Designing a nanobody against YjcQ

A tyrosine on one of the target's strands sits within reach of both the framework and the longest-studied binding loop of a nanobody, CDR3. The target is the YjcQ protein of Cytobacillus oceanisediminis, or possibly one domain of it, and the binder is a 112-residue nanobody (VHH). All structures, and all verdicts on whether binding rises, falls or holds, are computed rather than measured.

Target sequence: MKNTTGKLKRETRRIANLTRVKKFLGEGKMNRKKLLYSILKEIEQGNEPKQSDYELDDEQWGELAELIRSEGFARNIMIQYADDTVYYVGYHSAKITMSGLEFLEENNAFTKTYKGIKEVRDWLKL

Starting binder: EVQLVESGGGLVQAGGSLRLSCVASGIDVGSVTLAWYRQPPGNERDWVATIPKSGTYYADSVKGRFTVSRDNAKNTLYLQMNSLEPEDTATYYCWDQYNAIWGQGTLVTVSS

This is the structural model for those sequences.
Amino acid sequence: MKNTTGKLKRETRRIANLTRVKKFLGEGKMNRKKLLYSILKEIEQGNEPKQSDYELDDEQWGELAELIRSEGFARNIMIQYADDTVYYVGYHSAKITMSGLEFLEENNAFTKTYKGIKEVRDWLKL
Amino acid sequence: EVQLVESGGGLVQAGGSLRLSCVASGIDVGSVTLAWYRQPPGNERDWVATIPKSGTYYADSVKGRFTVSRDNAKNTLYLQMNSLEPEDTATYYCWDQYNAIWGQGTLVTVSS
């Protein structure tokens, strides 16, 4: 019972977090796939994505990091919690996974428009 | 331009104390999430402590011995390190999460 309840609580939290990220991305000028693509592309290239490049607040930055880790797109993302809230995210040691590479391939049409981090804010608005 | 400059490292005996400083420019330390990391010789950087806008958070290995704080008037982040152990020997870095900027580091050596 307790193990089943704990698993359900974790799955419920994961579903709620994914829903928040989808809602945040779907209701704003941001596009979830474009945001994921840019971050994973930079990690693949050995770069460290910066919160300031995307103009995300701490909550949005944390929710995005949780999504990337829970989907298995990258390893070694430093995510620290206070209770259920992410308070810290670091990509300095992040490594893209095979699943992350598959995401980039499935969305490779973005290679035609993605010009790199300096253009990302304008790109996310298209 | 954001810059972080650490200082206060040095040689200290086990059981002793040190206070590290990280002076910031180009950001307001009261408005951002800042962190301390350390890199032991021959190893990767390890997280030590984080100070977001509210609260403070510590790695288990330093809880109760280290205290992170900030002085907004001096735009400076501090790490008070007490009850130092030889295993705390490392180069200590401050880090700005929003800009992903590291300082140059300050070496702490704890002797037996």
């Amino acid at each position: 019972m307790k193990n089943t309840t704990g698993k359900l609580k974790r799955e419920t939290r994961r579903i709620a977090n994914l829903t928040r990220v989808k809602k945040f991305l779907g209701e704003g000028k941001m596009n979830r796939k474009k945001l994921l693509y840019s971050i994973l592309k930079e990690i693949e290239q050995g770069n460290e994505p910066k919160q300031s490049d995307y103009e995300l607040d701490d909550e949005q930055w944390g929710e995005l990091a949780e999504l990337i880790r829970s989907e298995g797109f990258a390893r070694n993302i430093m995510i620290q919690y206070a209770d259920d809230t992410v308070y810290y995210v670091g990509y300095h040691s992040a490594k893209i996974t095979m699943s992350g590479l598959e995401f980039l391939e499935e969305n490779n049409a973005f290679t035609k428009t993605y010009k790199g981090i300096k253009e990302v804010r304008d790109w996310l608005k298209l | 331009e954001v810059q972080l400059v650490e200082s206060g490292g040095g040689l200290v005996q086990a059981g002793g104390s040190l206070r590290l400083s990280c002076v910031a420019s180009g950001i307001d330390v009261g408005s951002v999430t800042l962190a301390w990391y350390r890199q032991p010789p021959g190893n990767e950087r390890d997280w030590v402590a984080t100070i977001p806008k509210s609260g403070t958070y510590y790695a288990d290995s330093v809880k109760g011995r280290f205290t992170v704080s900030r002085d907004n008037a001096k735009n400076t982040l501090y790490l008070q390190m007490n009850s130092l152990e030889p295993e705390d020997t490392a180069t200590y870095y401050c880090w700005d999460q929003y800009n992903a900027i590291w300082g140059q580091g300050t070496l702490v050596t704890v002797s037996s």

Residues are numbered sequentially along each chain, not by an antibody scheme. The tyrosine is the target's Tyr88, which meets binder Tyr37, Trp95 and Gln97 in the starting model. Every mutation is in the binder and is made on the current lead, the best design so far.

1. Is Thr50Glu, in CDR2, worth making? Probably not; binding is predicted to fall. Thr50 rests against target Tyr87, whereas the glutamate variant cannot be placed reliably on the target. A longer, charged side chain may fit poorly beside that ring. Thr50 stays.

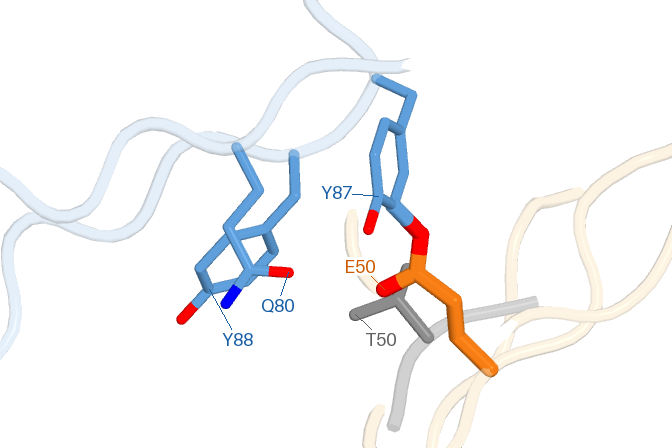
Thr50Glu near target Gln80, Tyr87 and Tyr88, with the old side chain gray, the new one orange and target residues blue. Here and below, any dashes link polar atoms that lie close in one sampled model; a bond that most other predictions lack is treated as absent in the text.

2. Is Ala100Gln, in CDR3, predicted to improve on the current lead? No, it is a setback. Ala100 lies against target Glu48 and Lys50, and with glutamine the binding arrangement becomes uncertain. The spot may lack room for a long side chain, and the mutation is dropped.

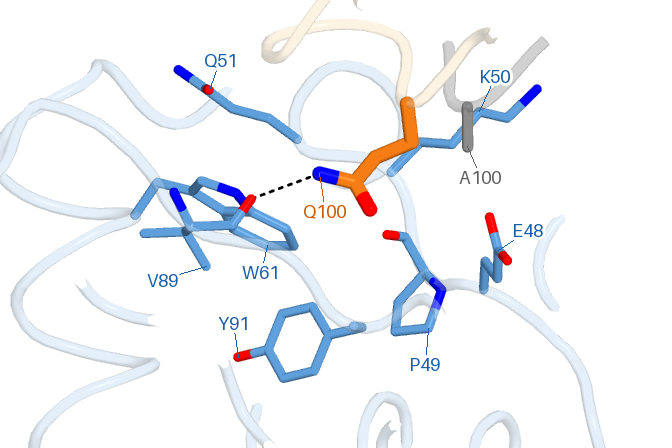
Ala100Gln among target residues including Glu48, Lys50 and Trp61.

3. If Thr50Ala and Ala100Ser are introduced together, does binding go down? No, it is predicted to go up, and this becomes the current lead. Ala50 touches target Tyr88 where threonine touched Tyr87. Ser100 stays against target Lys50 and adds a hydrogen bond to Glu48, although binder Asn99 loses its bond to target Ser52. Small residues appear to suit both spots, but the credit cannot be divided.

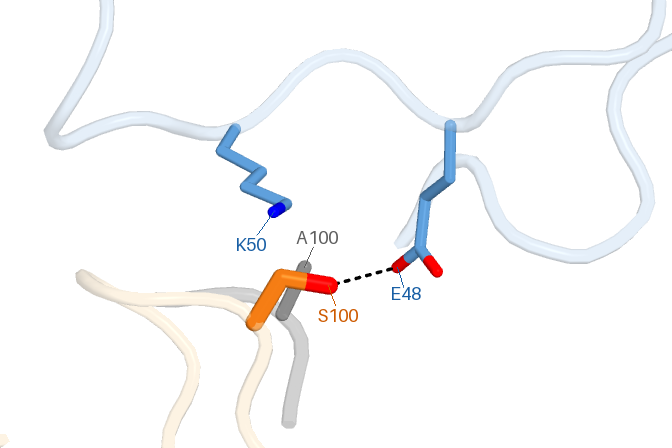
Ala100Ser beside target Glu48 and Lys50.

4. After Thr33Asn, in CDR1, is binding any weaker? It is predicted to be stronger, so Asn33 is carried forward. In the current lead, Thr33 only grazes target Asp58, Tyr87 and Tyr88. Asparagine hydrogen-bonds to Asp58 and leans on Tyr88, probably helped by its amide's longer reach. The surroundings shift too: binder Tyr37 leaves target Tyr88 for Met78, and binder Tyr57 gains contact with target Asp83.

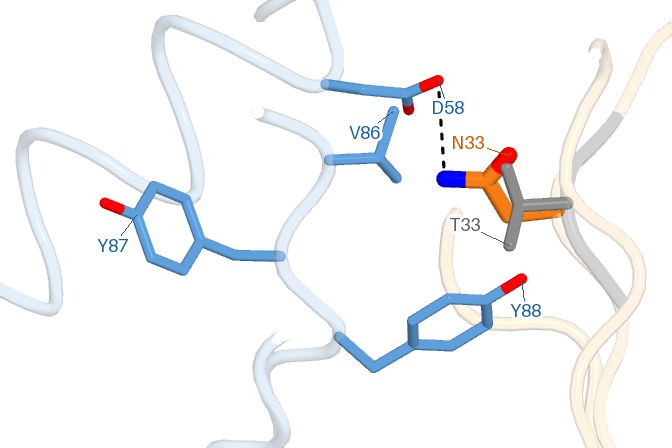
Thr33Asn near target Asp58, Tyr87 and Tyr88, with the old binder laid onto the new pose.

5. In which direction do Asn33Asp and Gln97Asn shift affinity? Steeply downward, by prediction, with no dependable model of the complex. Aspartate would put a negative charge beside target Asp58. Shortening CDR3's Gln97 endangers its hydrogen bonds to target Gln51 and the backbone of Tyr87 and Val89. Either could be responsible, and neither is kept.

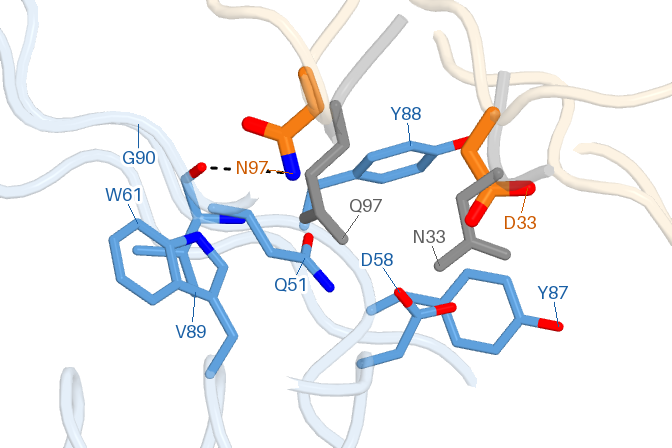
Gln97Asn and Asn33Asp with target Gln51, Asp58, Trp61 and Tyr87 to Gly90.

6. How do Asn33Gly and Ile51Val change binding? They are predicted to erode it and are set aside. Glycine gives up the bond to target Asp58 and the contact with Tyr88, while CDR2's Ile51 only brushes Tyr88 and valine finds no stable partner. Losing the amide is the likelier cause, though it is not tested separately.

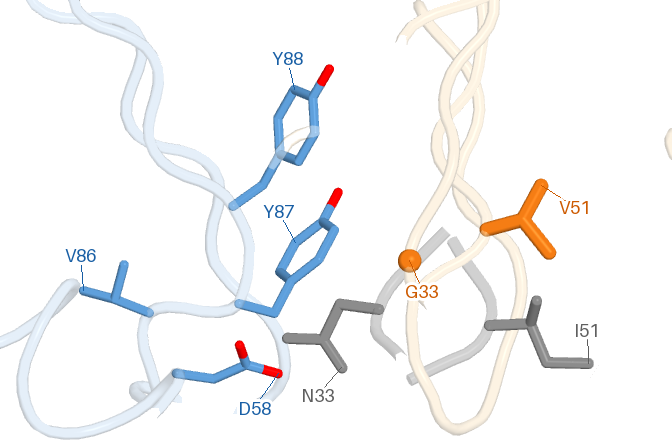
Asn33Gly and Ile51Val near target Asp58, Tyr87 and Tyr88.

7. Is Ser54Arg, in CDR2, worthwhile? Not for binding; little change is expected. Neither serine nor arginine holds a lasting contact with the target here, so the added charge has no evident partner. The current lead stands.

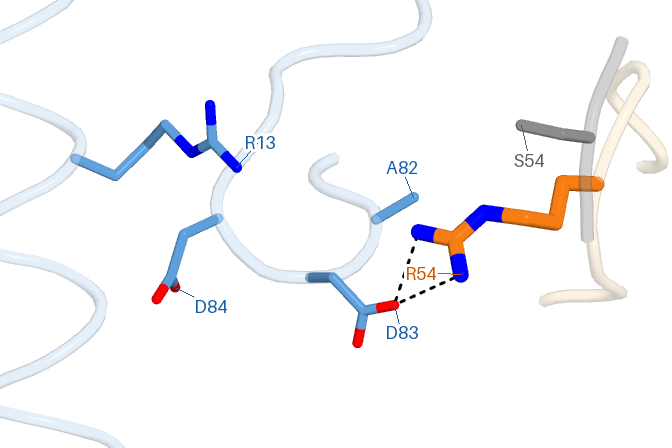
Ser54Arg near target Arg13, Ala82, Asp83 and Asp84.

8. Does Lys53Arg, next door, beat the current lead? No, the two are predicted to be roughly equal, and Lys53 remains. Neither positive side chain engages the target consistently. Binder Tyr57 loses touch with target Asp83, at no apparent cost.

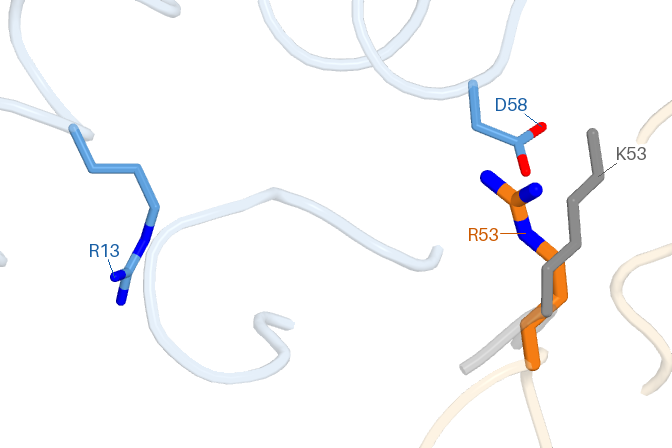
Lys53Arg with target Arg13 and Asp58.

9. Does binding drop with Tyr57Asn and Trp95Ile? Yes, it is predicted to drop sharply, and the variant finds no convincing position on the target. CDR2's Tyr57 lies on target Ala82 and Asp83, while CDR3's Trp95 covers Met78 and Tyr88 to Gly90. Isoleucine is unlikely to replace so broad a ring, but both aromatics go at once, so the blame is unresolved. The pair is discarded.

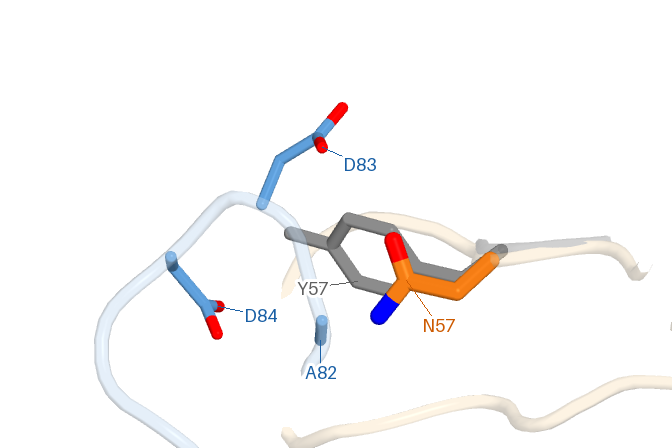
Tyr57Asn near target Ala82, Asp83 and Asp84, with the variant laid onto the earlier design's pose.

10. Is binding lower after Pro52Glu, in CDR2? Yes, far lower in the prediction, so Pro52 is retained. Proline sits against target Tyr88, and the glutamate variant has no trustworthy placement. Extra length and negative charge are plausibly unwelcome between that ring and the nearby target Asp84.

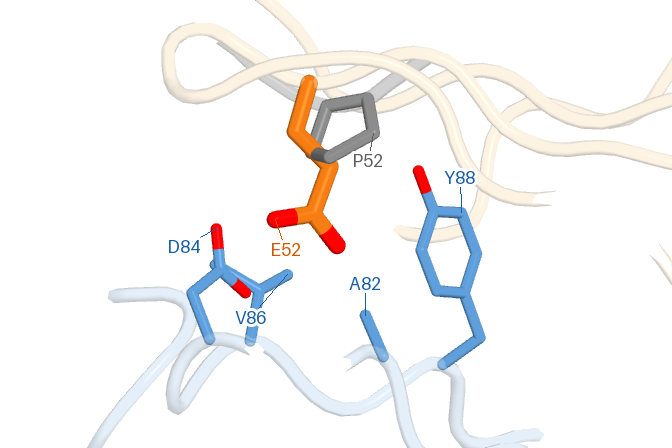
Pro52Glu near target Asp84, Val86 and Tyr88, with the variant laid onto the earlier design's pose.

11. Which way do Pro52Gly and Ser100Lys move affinity? It likely falls a long way, and the modelled complex becomes unreliable. Glycine removes the proline ring from target Tyr88. Lysine replaces the serine bonded to target Glu48 with a long, positive chain beside target Lys50. Crowding there would fit step 2, but the two effects are not separated, and the lead is unchanged.

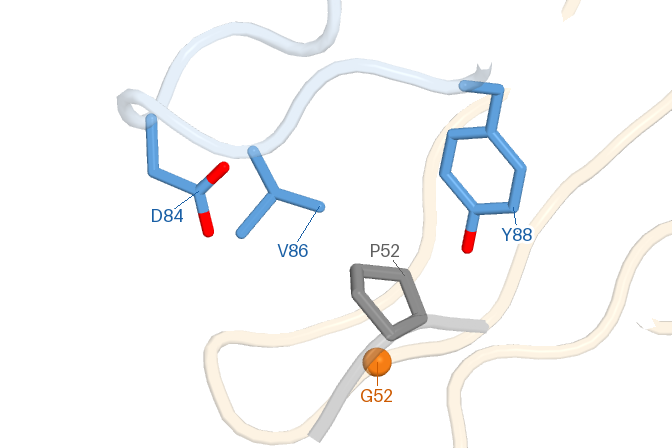
Pro52Gly near target Asp84, Val86 and Tyr88, with the variant laid onto the earlier design's pose.

12. What do Ile51Tyr and Tyr98Ser do to binding? They are predicted to weaken it severely, leaving the binder's position in doubt. CDR3's Tyr98 lies along target Gln51 and Ser52 and bonds to Ser52 through its backbone. Serine may offer too little surface, or the bulky tyrosine at 51 may disturb CDR2. Neither goes forward.

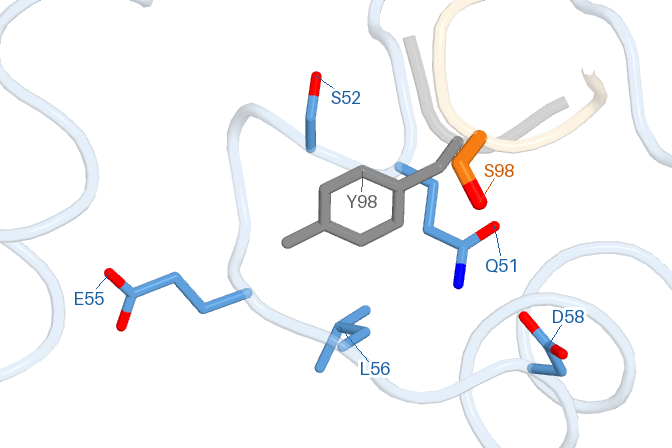
Tyr98Ser with target Gln51, Ser52, Glu55, Leu56 and Asp58.

13. Would Tyr98His alone pay off? Probably not; weaker binding is predicted, and Tyr98 stays. Histidine preserves the backbone bonds to target Ser52 and the contact with Gln51, and even adds a hydrogen bond to Asp58. It no longer nestles against Ser52, however, which suggests that the larger ring's coverage is worth more than the new bond.

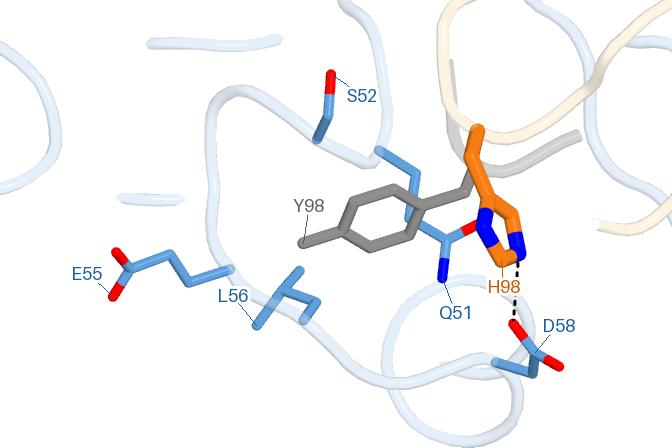
Tyr98His with target Gln51, Ser52, Glu55, Leu56 and Asp58.

14. Is Ser100Arg an improvement on the current lead? No, it is predicted to be much worse and is rejected. Serine bonds to target Glu48 and touches Lys50, whereas arginine yields no credible complex. Although it could in principle pair with Glu48, it fares badly, as the glutamine and lysine variants do. Size is the simplest shared explanation.

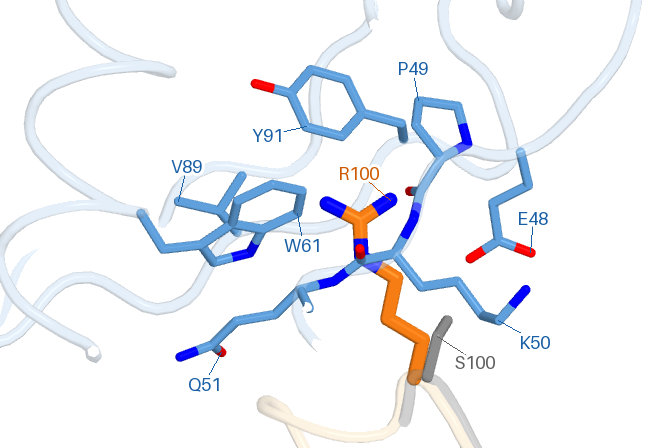
Ser100Arg near target Glu48, Lys50 and Trp61, with the variant laid onto the earlier design's pose.

15. If Asn33Asp is paired with Pro52Ala, does binding decline? Yes, a large decline is predicted, with no settled arrangement on the target. Both original residues touch target Tyr88, and Asn33 also bonds to Asp58. Aspartate recurs from step 5, making its charge a suspect, but alanine's part is unknown. The current lead holds.

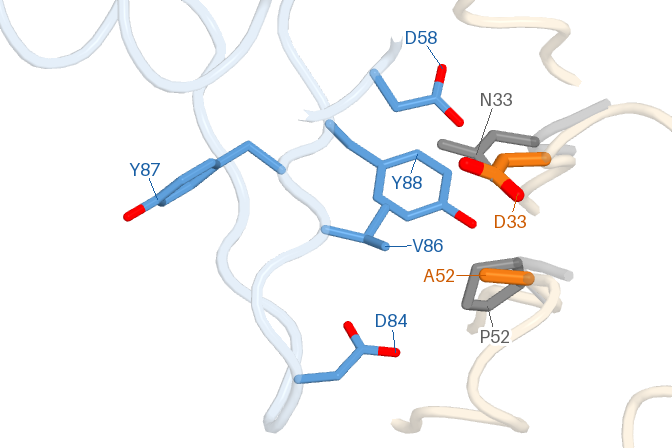
Asn33Asp and Pro52Ala near target Asp58, Asp84 and Tyr88, with the variant laid onto the earlier design's pose.

16. With Pro52Gly and Ser54Arg together, does binding suffer? On the contrary, it is predicted to rise greatly, giving a new lead. Where proline leaned on target Tyr88, the backbones of binder Gly52 and Gly55 now hydrogen-bond to it. Position 54, previously unengaged, forms a salt bridge with target Glu59 and lies against Ala82 and Tyr87. Binder Asn33 trades target Asp58 for the backbone of Tyr87. Since arginine alone changes little in step 7, glycine probably lets the loop reshape and bring it into reach, though glycine is never tested alone.

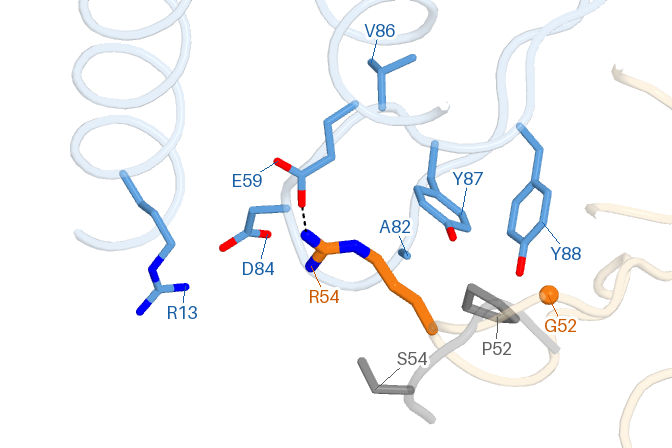
Ser54Arg and Pro52Gly with target residues including Glu59, Ala82, Tyr87 and Tyr88.

17. Where does Asn99His, in CDR3, send affinity? In neither direction; it is likely about unchanged, and Asn99 is kept. Both residues merely skim target Lys50 and Ser52. Elsewhere, binder Tyr37 gains a hydrogen bond to target His92, while binder Tyr98 loses a backbone bond to target Gln51.

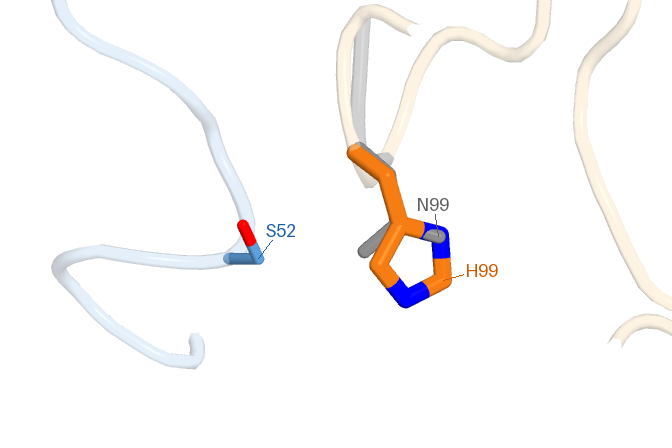
Asn99His beside target Ser52.

18. How does Asn33Asp by itself affect binding? It is predicted to damage it badly, and no reliable complex emerges. Asn33, which stays, bonds to the backbone of target Tyr87 and touches Tyr87 and Tyr88. Aspartate is similar in size but lacks the amide's hydrogen-bond donor and brings negative charge near target Asp58. This mutation could therefore be enough to explain steps 5 and 15.

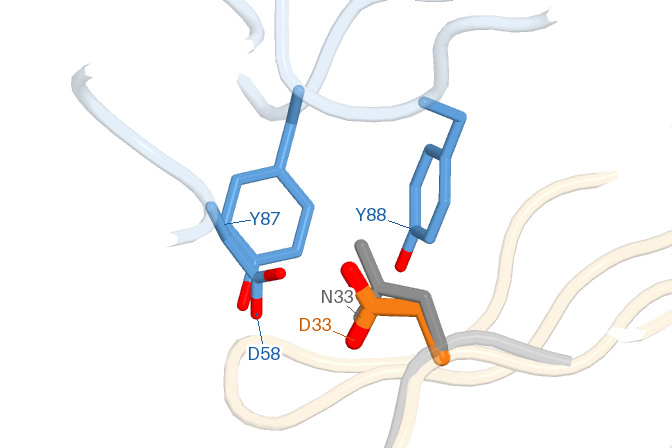
Asn33Asp near target Asp58, Tyr87 and Tyr88, with the variant laid onto the earlier design's pose.

19. Is Tyr57Val worth adopting? Probably, yes; a gain in binding is predicted, and it becomes the lead. Tyrosine touches target Ala82 and Tyr88, while valine keeps Tyr88 and exchanges Ala82 for Gln80. Binder Tyr37 and Trp95 gain contacts with target His92, though binder Tyr98 loses its backbone bond to target Gln51. A compact hydrophobic residue may sit better in the reshaped CDR2.

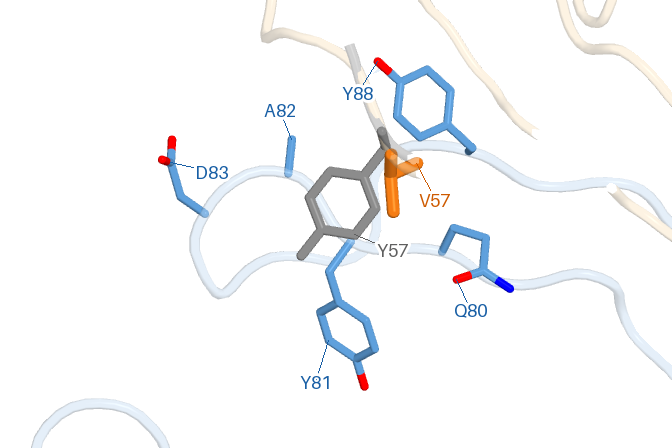
Tyr57Val with target Gln80, Tyr81, Ala82, Asp83 and Tyr88.

The best design carries Thr33Asn, Thr50Ala, Pro52Gly, Ser54Arg, Tyr57Val and Ala100Ser. It is predicted to bind far better than the starting binder, and its interface is modelled with confidence.

Final binder: EVQLVESGGGLVQAGGSLRLSCVASGIDVGSVNLAWYRQPPGNERDWVAAIGKRGTVYADSVKGRFTVSRDNAKNTLYLQMNSLEPEDTATYYCWDQYNSIWGQGTLVTVSS

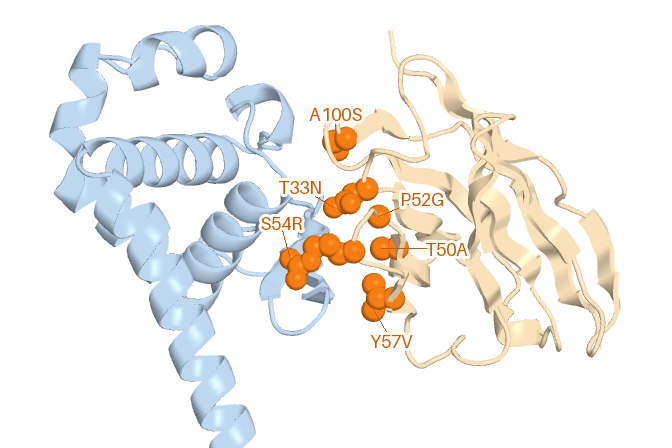
The whole final complex, with the target pale blue, the binder pale orange and side chains that differ from the start as orange spheres.

The predictions favor a binder that surrounds target Tyr88. In CDR2, that means small or compact residues at 50 and 57, and glycine at 52 together with arginine at 54, which in the final model forms salt bridges with target Glu59 and Asp83. In CDR1, they favor a neutral amide at 33 that can bond to the backbone of target Tyr87.

In CDR3, they favor a full-sized aromatic at 98 against target Gln51 and Ser52, and a small residue such as serine at 100 beside target Glu48 and Lys50. Binder Trp95 covers target Met78, Gly90 and His92, and binder Gln97 bonds to target Gln51 and the Val89 backbone. Both look worth keeping, though neither is changed in isolation. Framework Tyr37, Trp47 and Trp102 complete the modelled contact along target Met78, Gln80 and His92, while the swaps tried at binder positions 53 and 99 matter little.

The predictions argue against acidic residues at binder positions 33, 50 and 52, long side chains at 100, and a smaller residue at 98.